# Reshaping a nanobody against ribosomal protein uS17

The site on small ribosomal subunit protein uS17 from Desulfosudis oleivorans posed a problem of mixed chemistry. Valines lay among aspartates, lysines and exposed backbone groups, so a binder had to cover nonpolar surface without leaving polar groups stripped of water and unpaired.

Target sequence: MKTRGLKRQFEGTVVSDKMDKTVIVAVERLVKHQEYKKYVRRTAKFAAHDEQNQCAVGDKVIITESRPLSRTKHWRVVNVVEKAV

Starting nanobody: EVQLVESGGGLVQAGGSLRLSCAASGRTSNLLNMGWFRQAPGKERTFVARINFRRGRIYYADSVKGRFTISRDNAKNTVYLQMNSLKPEDTAIYYCAALVALEEYVYKRYWGQGTQVTVSS

Predicted starting complex, target first:
């Protein structure tokens, strides 16, 4: 079986669709705080390319690493998992 | 805070057409998207079509692409679903939905009460 390479994929929620062919995707993670042994929520935002302008705010999407598509975009939308509306 | 009222459902023969309407009222200033979902008997509610209010972007489920058209009255918070070439499998309760921004990164989805569409063979 061939490896899938070094590209990572995340599932996140679209939080901005204001730009042409670009969405901002928020990815949440629960990270265990070592000292308190409690989970805390961490959110990271990624600019992802949406070639077909198919995403809208609220959608759940999968994004993957890609070659830089612009100065700020190193991710692209692979799939819209769930449409909010 | 947002109320959605659907209209236009009914009984139609296969191959026919219907036009659904959905009017949004209440606190609509942060309205982001409006669209349609449907629920067939014994099935889960599924996406049909949507329109984004900022840029007018439109998206259809594959099962209705080419047969259904969503549109918006720019002077009103009203969307329409023109349904052509209807099939018995389009039989469902059609729900209008709206997505509203409550604050940064916090959104709420509102539903209408639904309108029945029945397509007889």
């Amino acid at each position: 079986m061939k490896t899938r390479g070094l590209k990572r994929q995340f599932e996140g929620t679209v939080v901005s669709d204001k730009m042409d062919k670009t969405v901002i995707v928020a990815v949440e993670r629960l990270v265990k705080h070592q000292e308190y042994k409690k989970y805390v929520r961490r959110t990271a935002k990624f600019a992802a390319h949406d070639e077909q302008n198919q995403c809208a705010v609220g959608d759940k999407v999968i994004i993957t690493e890609s070659r830089p598509l612009s100065r700020t975009k190193h991710w692209r939308v692979v799939n819209v998992v769930e449409k909010a509306v | 805070e947002v109320q959605l009222v659907e209209s236009g459902g009914g009984l139609v023969q296969a191959g026919g057409s219907l036009r659904l309407s959905c009017a949004a009222s209440g606190r609509t200033s942060n309205l982001l998207n409006m669209g349609w979902f449907r629920q067939a008997p014994g099935k889960e509610r599924t996406f049909v079509a949507r329109i984004n209010f900022r840029r007018g972007r439109i998206y259809y489920a594959d099962s209705v692409k080419g047969r259904f058209t969503i549109s918006r009255d720019n002077a009103k918070n009203t969307v329409y679903l023109q349904m052509n070439s209807l099939k018995p499998e389009d039989t469902a309760i059609y729900y209008c939905a709206a997505l509203v921004a409550l604050e940064e990164y916090v959104y709420k989805r509102y539903w209408g009460q639904g309108t029945q569409v029945t397509v007889s063979s």

All structures and effects came from computational modelling and scoring of the interface, not from experiments. Residues are numbered sequentially along each chain, without an antibody numbering scheme.

Initially, the nanobody's CDR2 loop faced the target's polar stretches around Asp17 and Asn53, while CDR1, CDR3 and two framework phenylalanines gathered around target Val57 and the chain end, Lys83 to Val85. Each candidate was made from, and compared with, the best design so far, called the baseline.

## Y59Q

Y59Q in CDR2 was predicted to strengthen binding and became the baseline. Tyr59 had rested against target Gln54 and Lys83, which the glutamine only grazed. A flexible amide may have suited this polar edge better than a ring, but the contacts did not explain the gain.

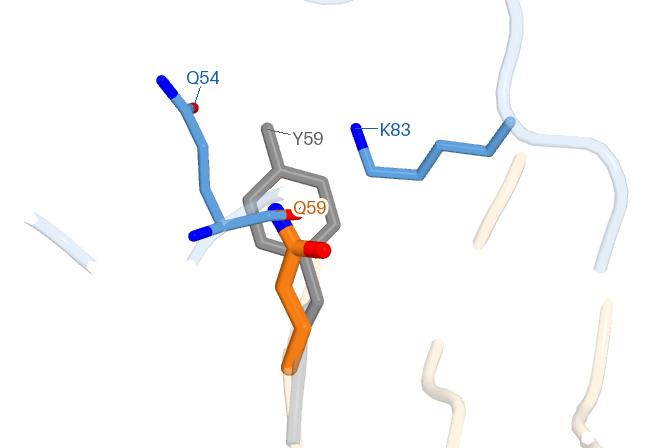
Y59Q beside target Gln54 and Lys83, with the old side chain gray, the new one orange and target residues blue. In every panel, a dashed line is a polar contact in that particular model; only those that persist from model to model count as bonds in the text.

## N52F and L99N

N52F with L99N scored far below the baseline. Asn52 in CDR2 had hydrogen-bonded to target Asp17, and Leu99 in CDR3 had covered target Ala84 and Val85. The candidate could not be placed reliably. Either mismatch was a plausible cause: a nonpolar ring beside a carboxylate, or an amide against nonpolar side chains.

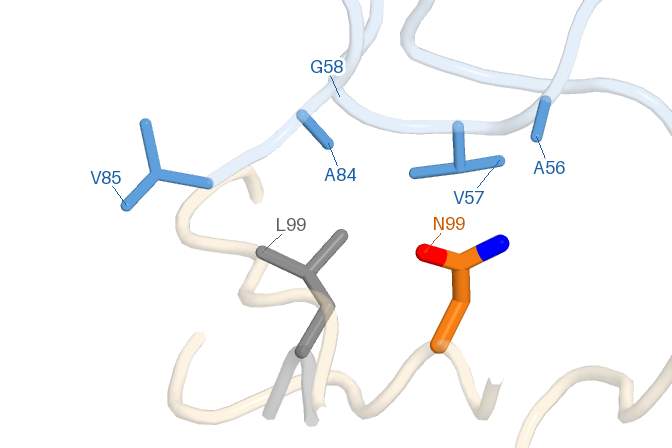
L99N near target Val57, Ala84 and Val85.

## R54Q and R109L

Predicted binding was greatly reduced by R54Q with R109L, and the binding geometry became uncertain. In this baseline, Arg54 in CDR2 only brushed target Lys18. Arg109 in CDR3 formed a salt bridge with target Glu82, bonded to the Ala84 backbone and lay against Val85. Leucine cannot make those polar bonds, a likely cost, although neither substitution was tested alone.

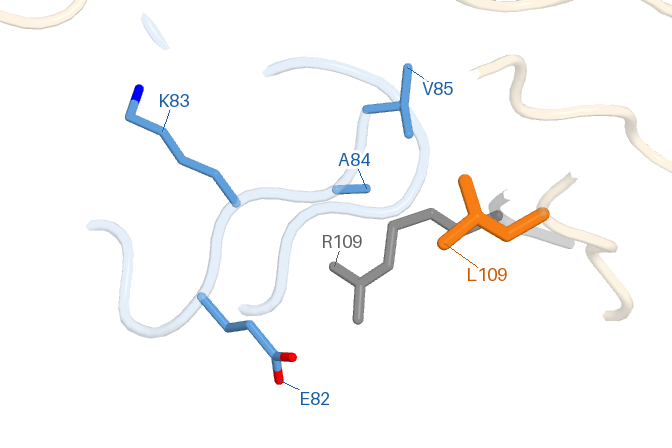
R109L beside target Glu82, Ala84 and Val85.

## R54K and A97M

Combining R54K and A97M was predicted to weaken binding sharply, leaving no dependable model of the complex. Lysine preserved the charge at binder position 54, whereas methionine added bulk where Ala97 in CDR3 met target Val85. Crowding of that valine was a reasonable, unproven explanation.

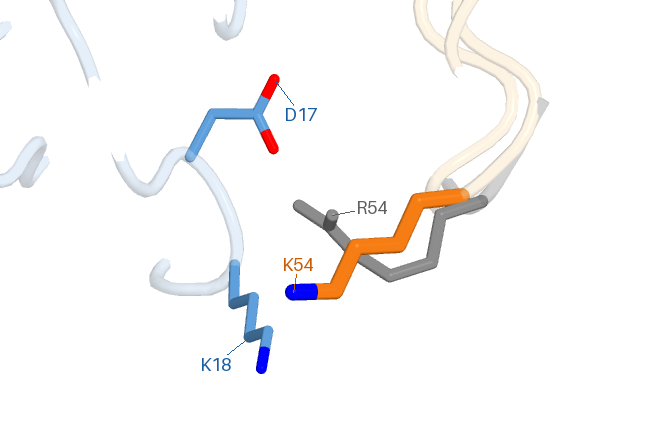
R54K near target Asp17 and Lys18, with the candidate laid onto the earlier design's pose.

## N52R

N52R left predicted binding essentially unchanged and was not kept. The hydrogen bond to target Asp17 became a salt bridge, and the longer side chain also reached the target's Cys55 backbone and Ala56. Losses elsewhere may have offset this: binder Arg57, Leu99 and Tyr105 gave up, respectively, a bond to the target's Asp17 backbone, contact with Ala84 and a bond to Lys45.

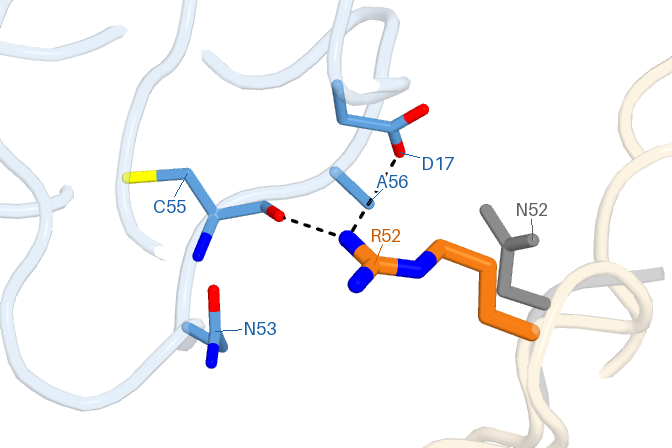
N52R among target Asp17, Asn53, Cys55 and Ala56.

## R55D and R109E

The modelled interface deteriorated with R55D and R109E. Arg55 in CDR2 had bonded to the backbone of target Lys18, but aspartate found no lasting partner. Glu109 still touched target Val85 but lost the links to Glu82 and the Ala84 backbone, and nearby contacts rearranged. Both charge reversals put acids near acidic parts of the target, suggesting repulsion.

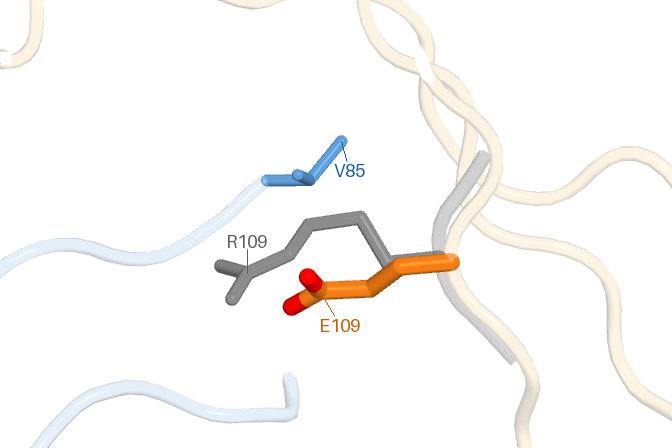
R109E beside target Val85, with the old binder laid onto the new pose.

## R54N

R54N scored about level with the baseline, which stayed in place. Arginine had scarcely reached target Lys18, and asparagine made only glancing contact with Asp17 and Lys18. In this setting, there was apparently little to lose.

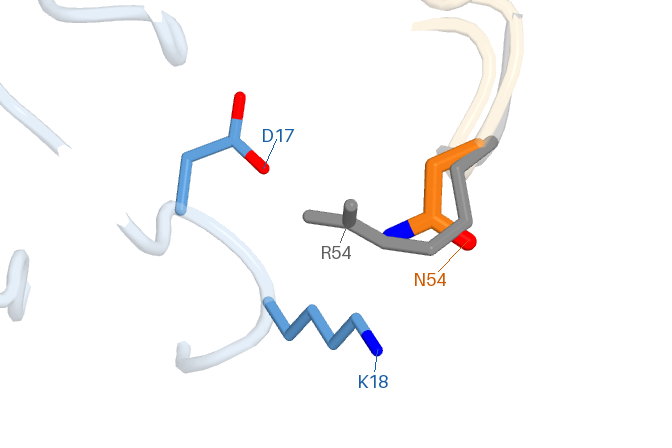
R54N near target Asp17 and Lys18.

## R50Y and L99N

R50Y with L99N greatly reduced predicted binding, and no reliable arrangement emerged. Arg50 in CDR2 had tied several target segments together, pairing with Asp59, bonding to the Gln54 and Val85 backbones, and lying against Lys83 and Val85. Tyrosine was unlikely to reproduce that network. However, L99N had appeared in another severe loss, so the blame could not be divided.

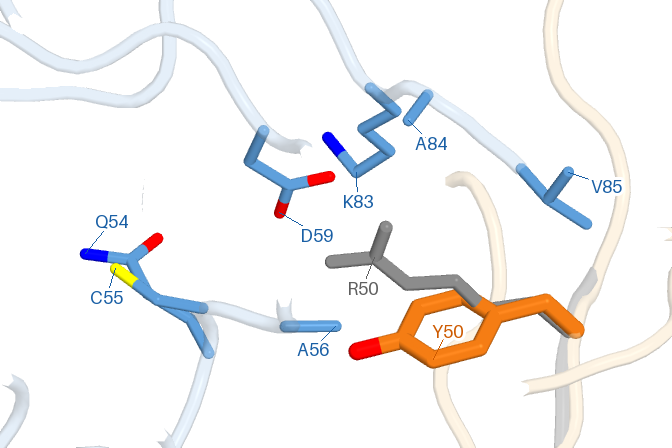
R50Y among target Gln54, Asp59, Lys83 and Val85, with the candidate laid onto the earlier design's pose.

## N52R and A97G

Predicted binding improved with N52R and A97G, and both joined Y59Q in the baseline. Where asparagine had offered a hydrogen bond, Arg52 formed a salt bridge with target Asp17, also bonding to the Asn53 and Cys55 backbones and touching Ala56. Gly97 largely withdrew from target Val85, whose backbone gained a bond from binder Asn33, while several other contacts shifted.

Since N52R alone had been neutral, glycine made the difference in this pairing, perhaps by giving the target's chain end room to settle. Whether it would have helped without Arg52 was untested.

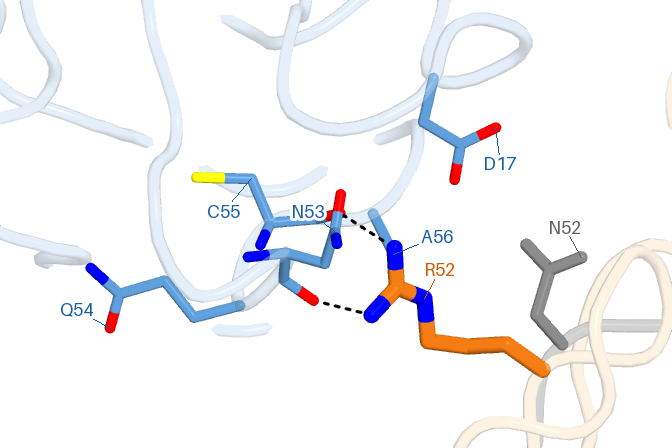
N52R with target Asp17, Asn53, Gln54, Cys55 and Ala56.

## R55K

With R55K, predicted binding was about the same, and the baseline retained arginine. Its bonds to the backbone of target Asp17 and Lys18 disappeared, and lysine made no persistent contact. Such bonds may have been worth little because water could replace them.

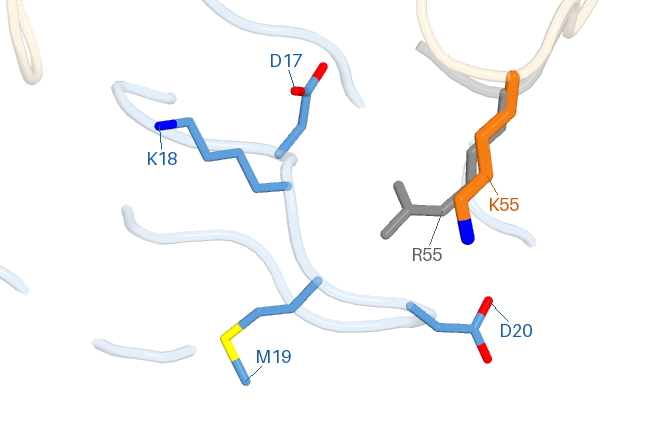
R55K beside the target loop from Asp17 to Asp20.

## L32Y and Y107V

The candidate carrying L32Y and Y107V scored below the baseline. Position 32 in CDR1 contacted target Val57 with either side chain. Tyr107 in CDR3 had spanned target Thr13, Val57 and Gly58, whereas valine reached only Val57. Lost coverage was a plausible cause, though the larger Tyr32 may also have contributed.

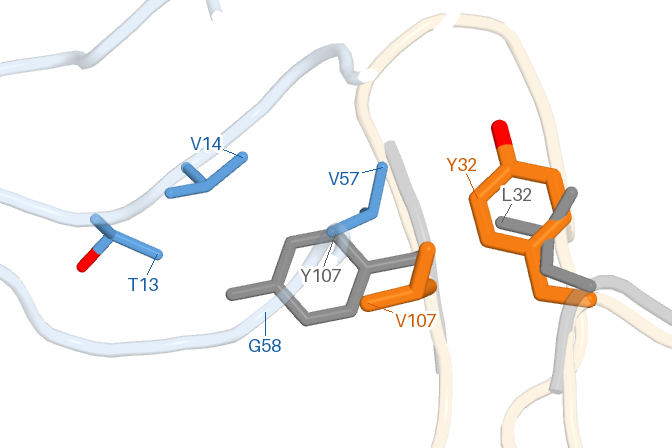
Y107V and L32Y around target Thr13, Val57 and Gly58.

## R52A and R57Y

The modelled interface deteriorated markedly with R52A and R57Y, both in CDR2. Ala52 hardly reached target Asp17 and lost the arginine's salt bridge, backbone bonds and packing. Tyr57 stayed against target Asn53 but could not keep the salt bridge to Asp20. Removing positive partners from both aspartates probably outweighed the contacts gained elsewhere.

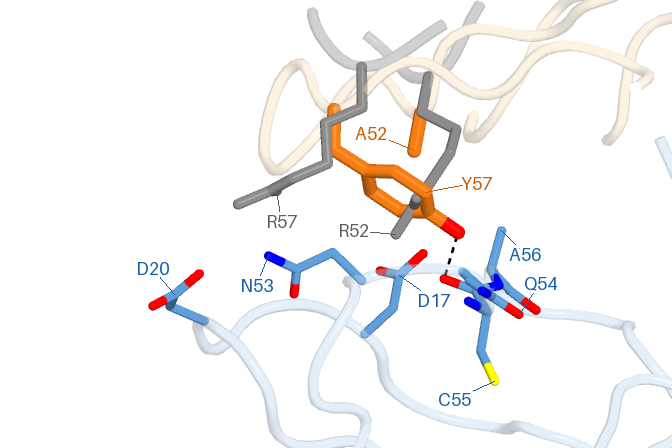
R57Y and R52A near target Asp17, Asp20, Asn53 and Cys55.

## R54Q and R57T

Together, R54Q and R57T were predicted to weaken binding. In this baseline Arg54 paired with target Asp17 and leaned on Lys18, while glutamine held neither. Thr57 lost the bridge to target Asp20 and most contact with Asn53. The earlier tolerance at binder position 54 may not have carried over, since that arginine was now more engaged.

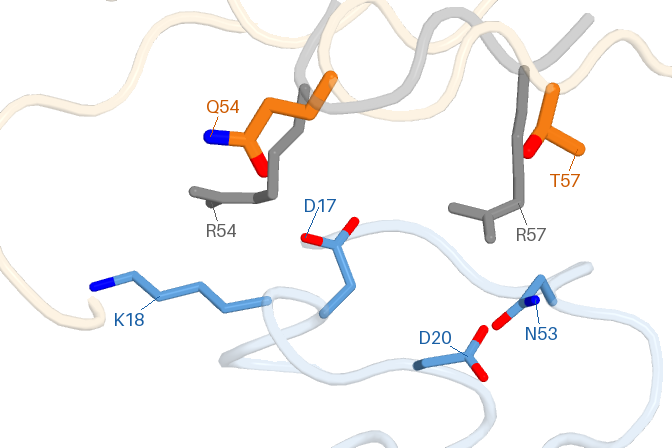
R57T and R54Q near target Asp17, Lys18, Asp20 and Asn53.

## N33D and L99P

N33D with L99P scored far below the baseline and gave no trustworthy bound structure. Asn33 in CDR1 had bonded to the backbone of target Val85, and Leu99 had covered target Val57. Aspartate lacks asparagine's side-chain hydrogen-bond donor, and proline could have distorted CDR3, so either might have been responsible.

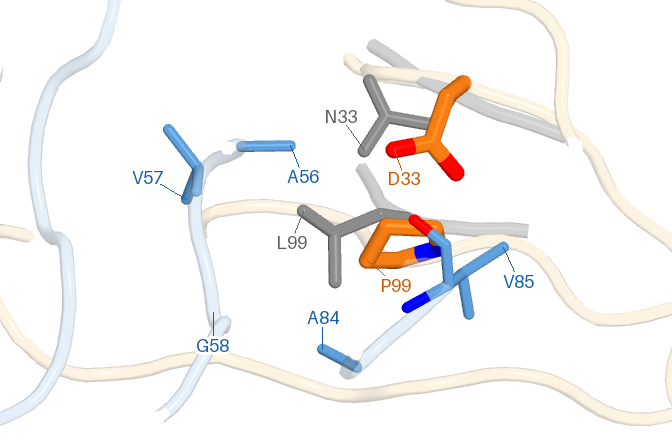
N33D and L99P near target Val57 and Val85, with the candidate laid onto the earlier design's pose.

## Y107N and R109M

Predicted binding was reduced by Y107N with R109M. Asn107 kept target Val57 and bonded to the Val15 backbone, but left Thr13 and Gly58. Met109 lay against target Ala84 and Val85 without arginine's backbone bond, and binder Arg57 lost its bridge to target Asp20. New packing elsewhere apparently did not compensate.

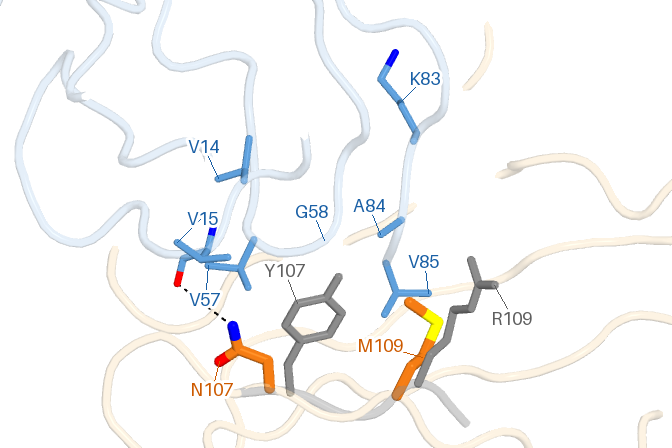
Y107N and R109M near target Val15, Val57, Ala84 and Val85.

## R57I and L99I

The modelled interface improved with R57I and L99I, and both were kept. Ile57 gave up the bridge to target Asp20 but maintained contact with Asn53, so that bridge was dispensable here. Ile99 touched both target Val57 and Val85, where leucine had reached only Val57. Binder Tyr105 also gained target Ile24, while binder Asn33 lost its packing against Val85. Better nonpolar fit was a plausible reason, but neither substitution was isolated.

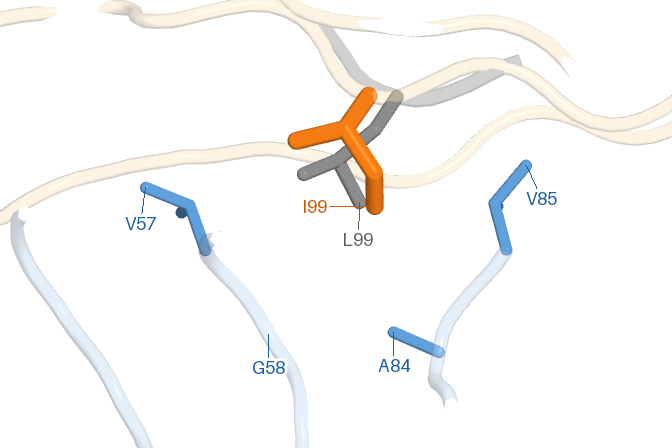
L99I among target Val57, Gly58, Ala84 and Val85.

## The resulting design

The best design carried N52R, R57I, Y59Q, A97G and L99I. It scored far above the starting nanobody, and its interface was modelled with confidence.

Final sequence: EVQLVESGGGLVQAGGSLRLSCAASGRTSNLLNMGWFRQAPGKERTFVARIRFRRGIIQYADSVKGRFTISRDNAKNTVYLQMNSLKPEDTAIYYCGAIVALEEYVYKRYWGQGTQVTVSS

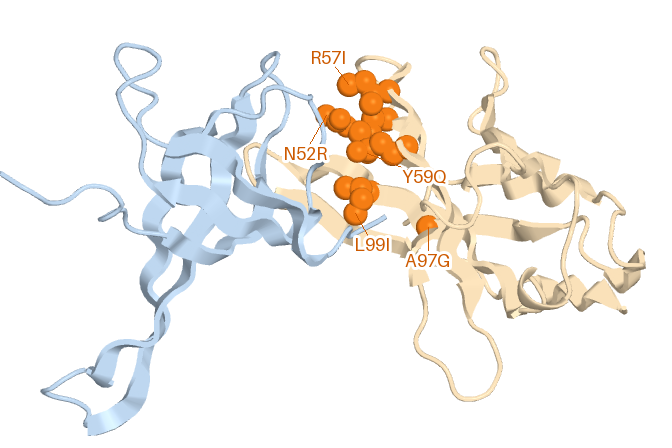
The whole final complex, with the target pale blue, the binder pale orange and side chains that differ from the start as orange spheres.

## What this target wants from a binder

The predictions favored long, positive hydrogen-bond donors facing the target's acids and backbone: binder Arg50 at Asp59, Arg52 at Asp17 when accompanied by Gly97, and Arg109 at the Ala84 backbone. On the polar rim, they preferred glutamine to tyrosine at binder position 59, accepted isoleucine at 57, and tolerated single neutral or conservative changes in R54N and R55K.

They also favored nonpolar cover for the valines. Binder Leu32, Ile99 and Tyr107 surrounded target Val57, binder Phe37, Phe47 and Ile99 met target Val85, and binder Tyr105 covered target Val15 and Ile24.

The warnings came from paired substitutions and were therefore less certain for any one position. In the binder, the predictions disfavored acids at 33, 55 and 109, bulk at 97, asparagine or proline at 99, a smaller residue at 107, alanine or phenylalanine at 52, and removal of arginine from 50 or 109.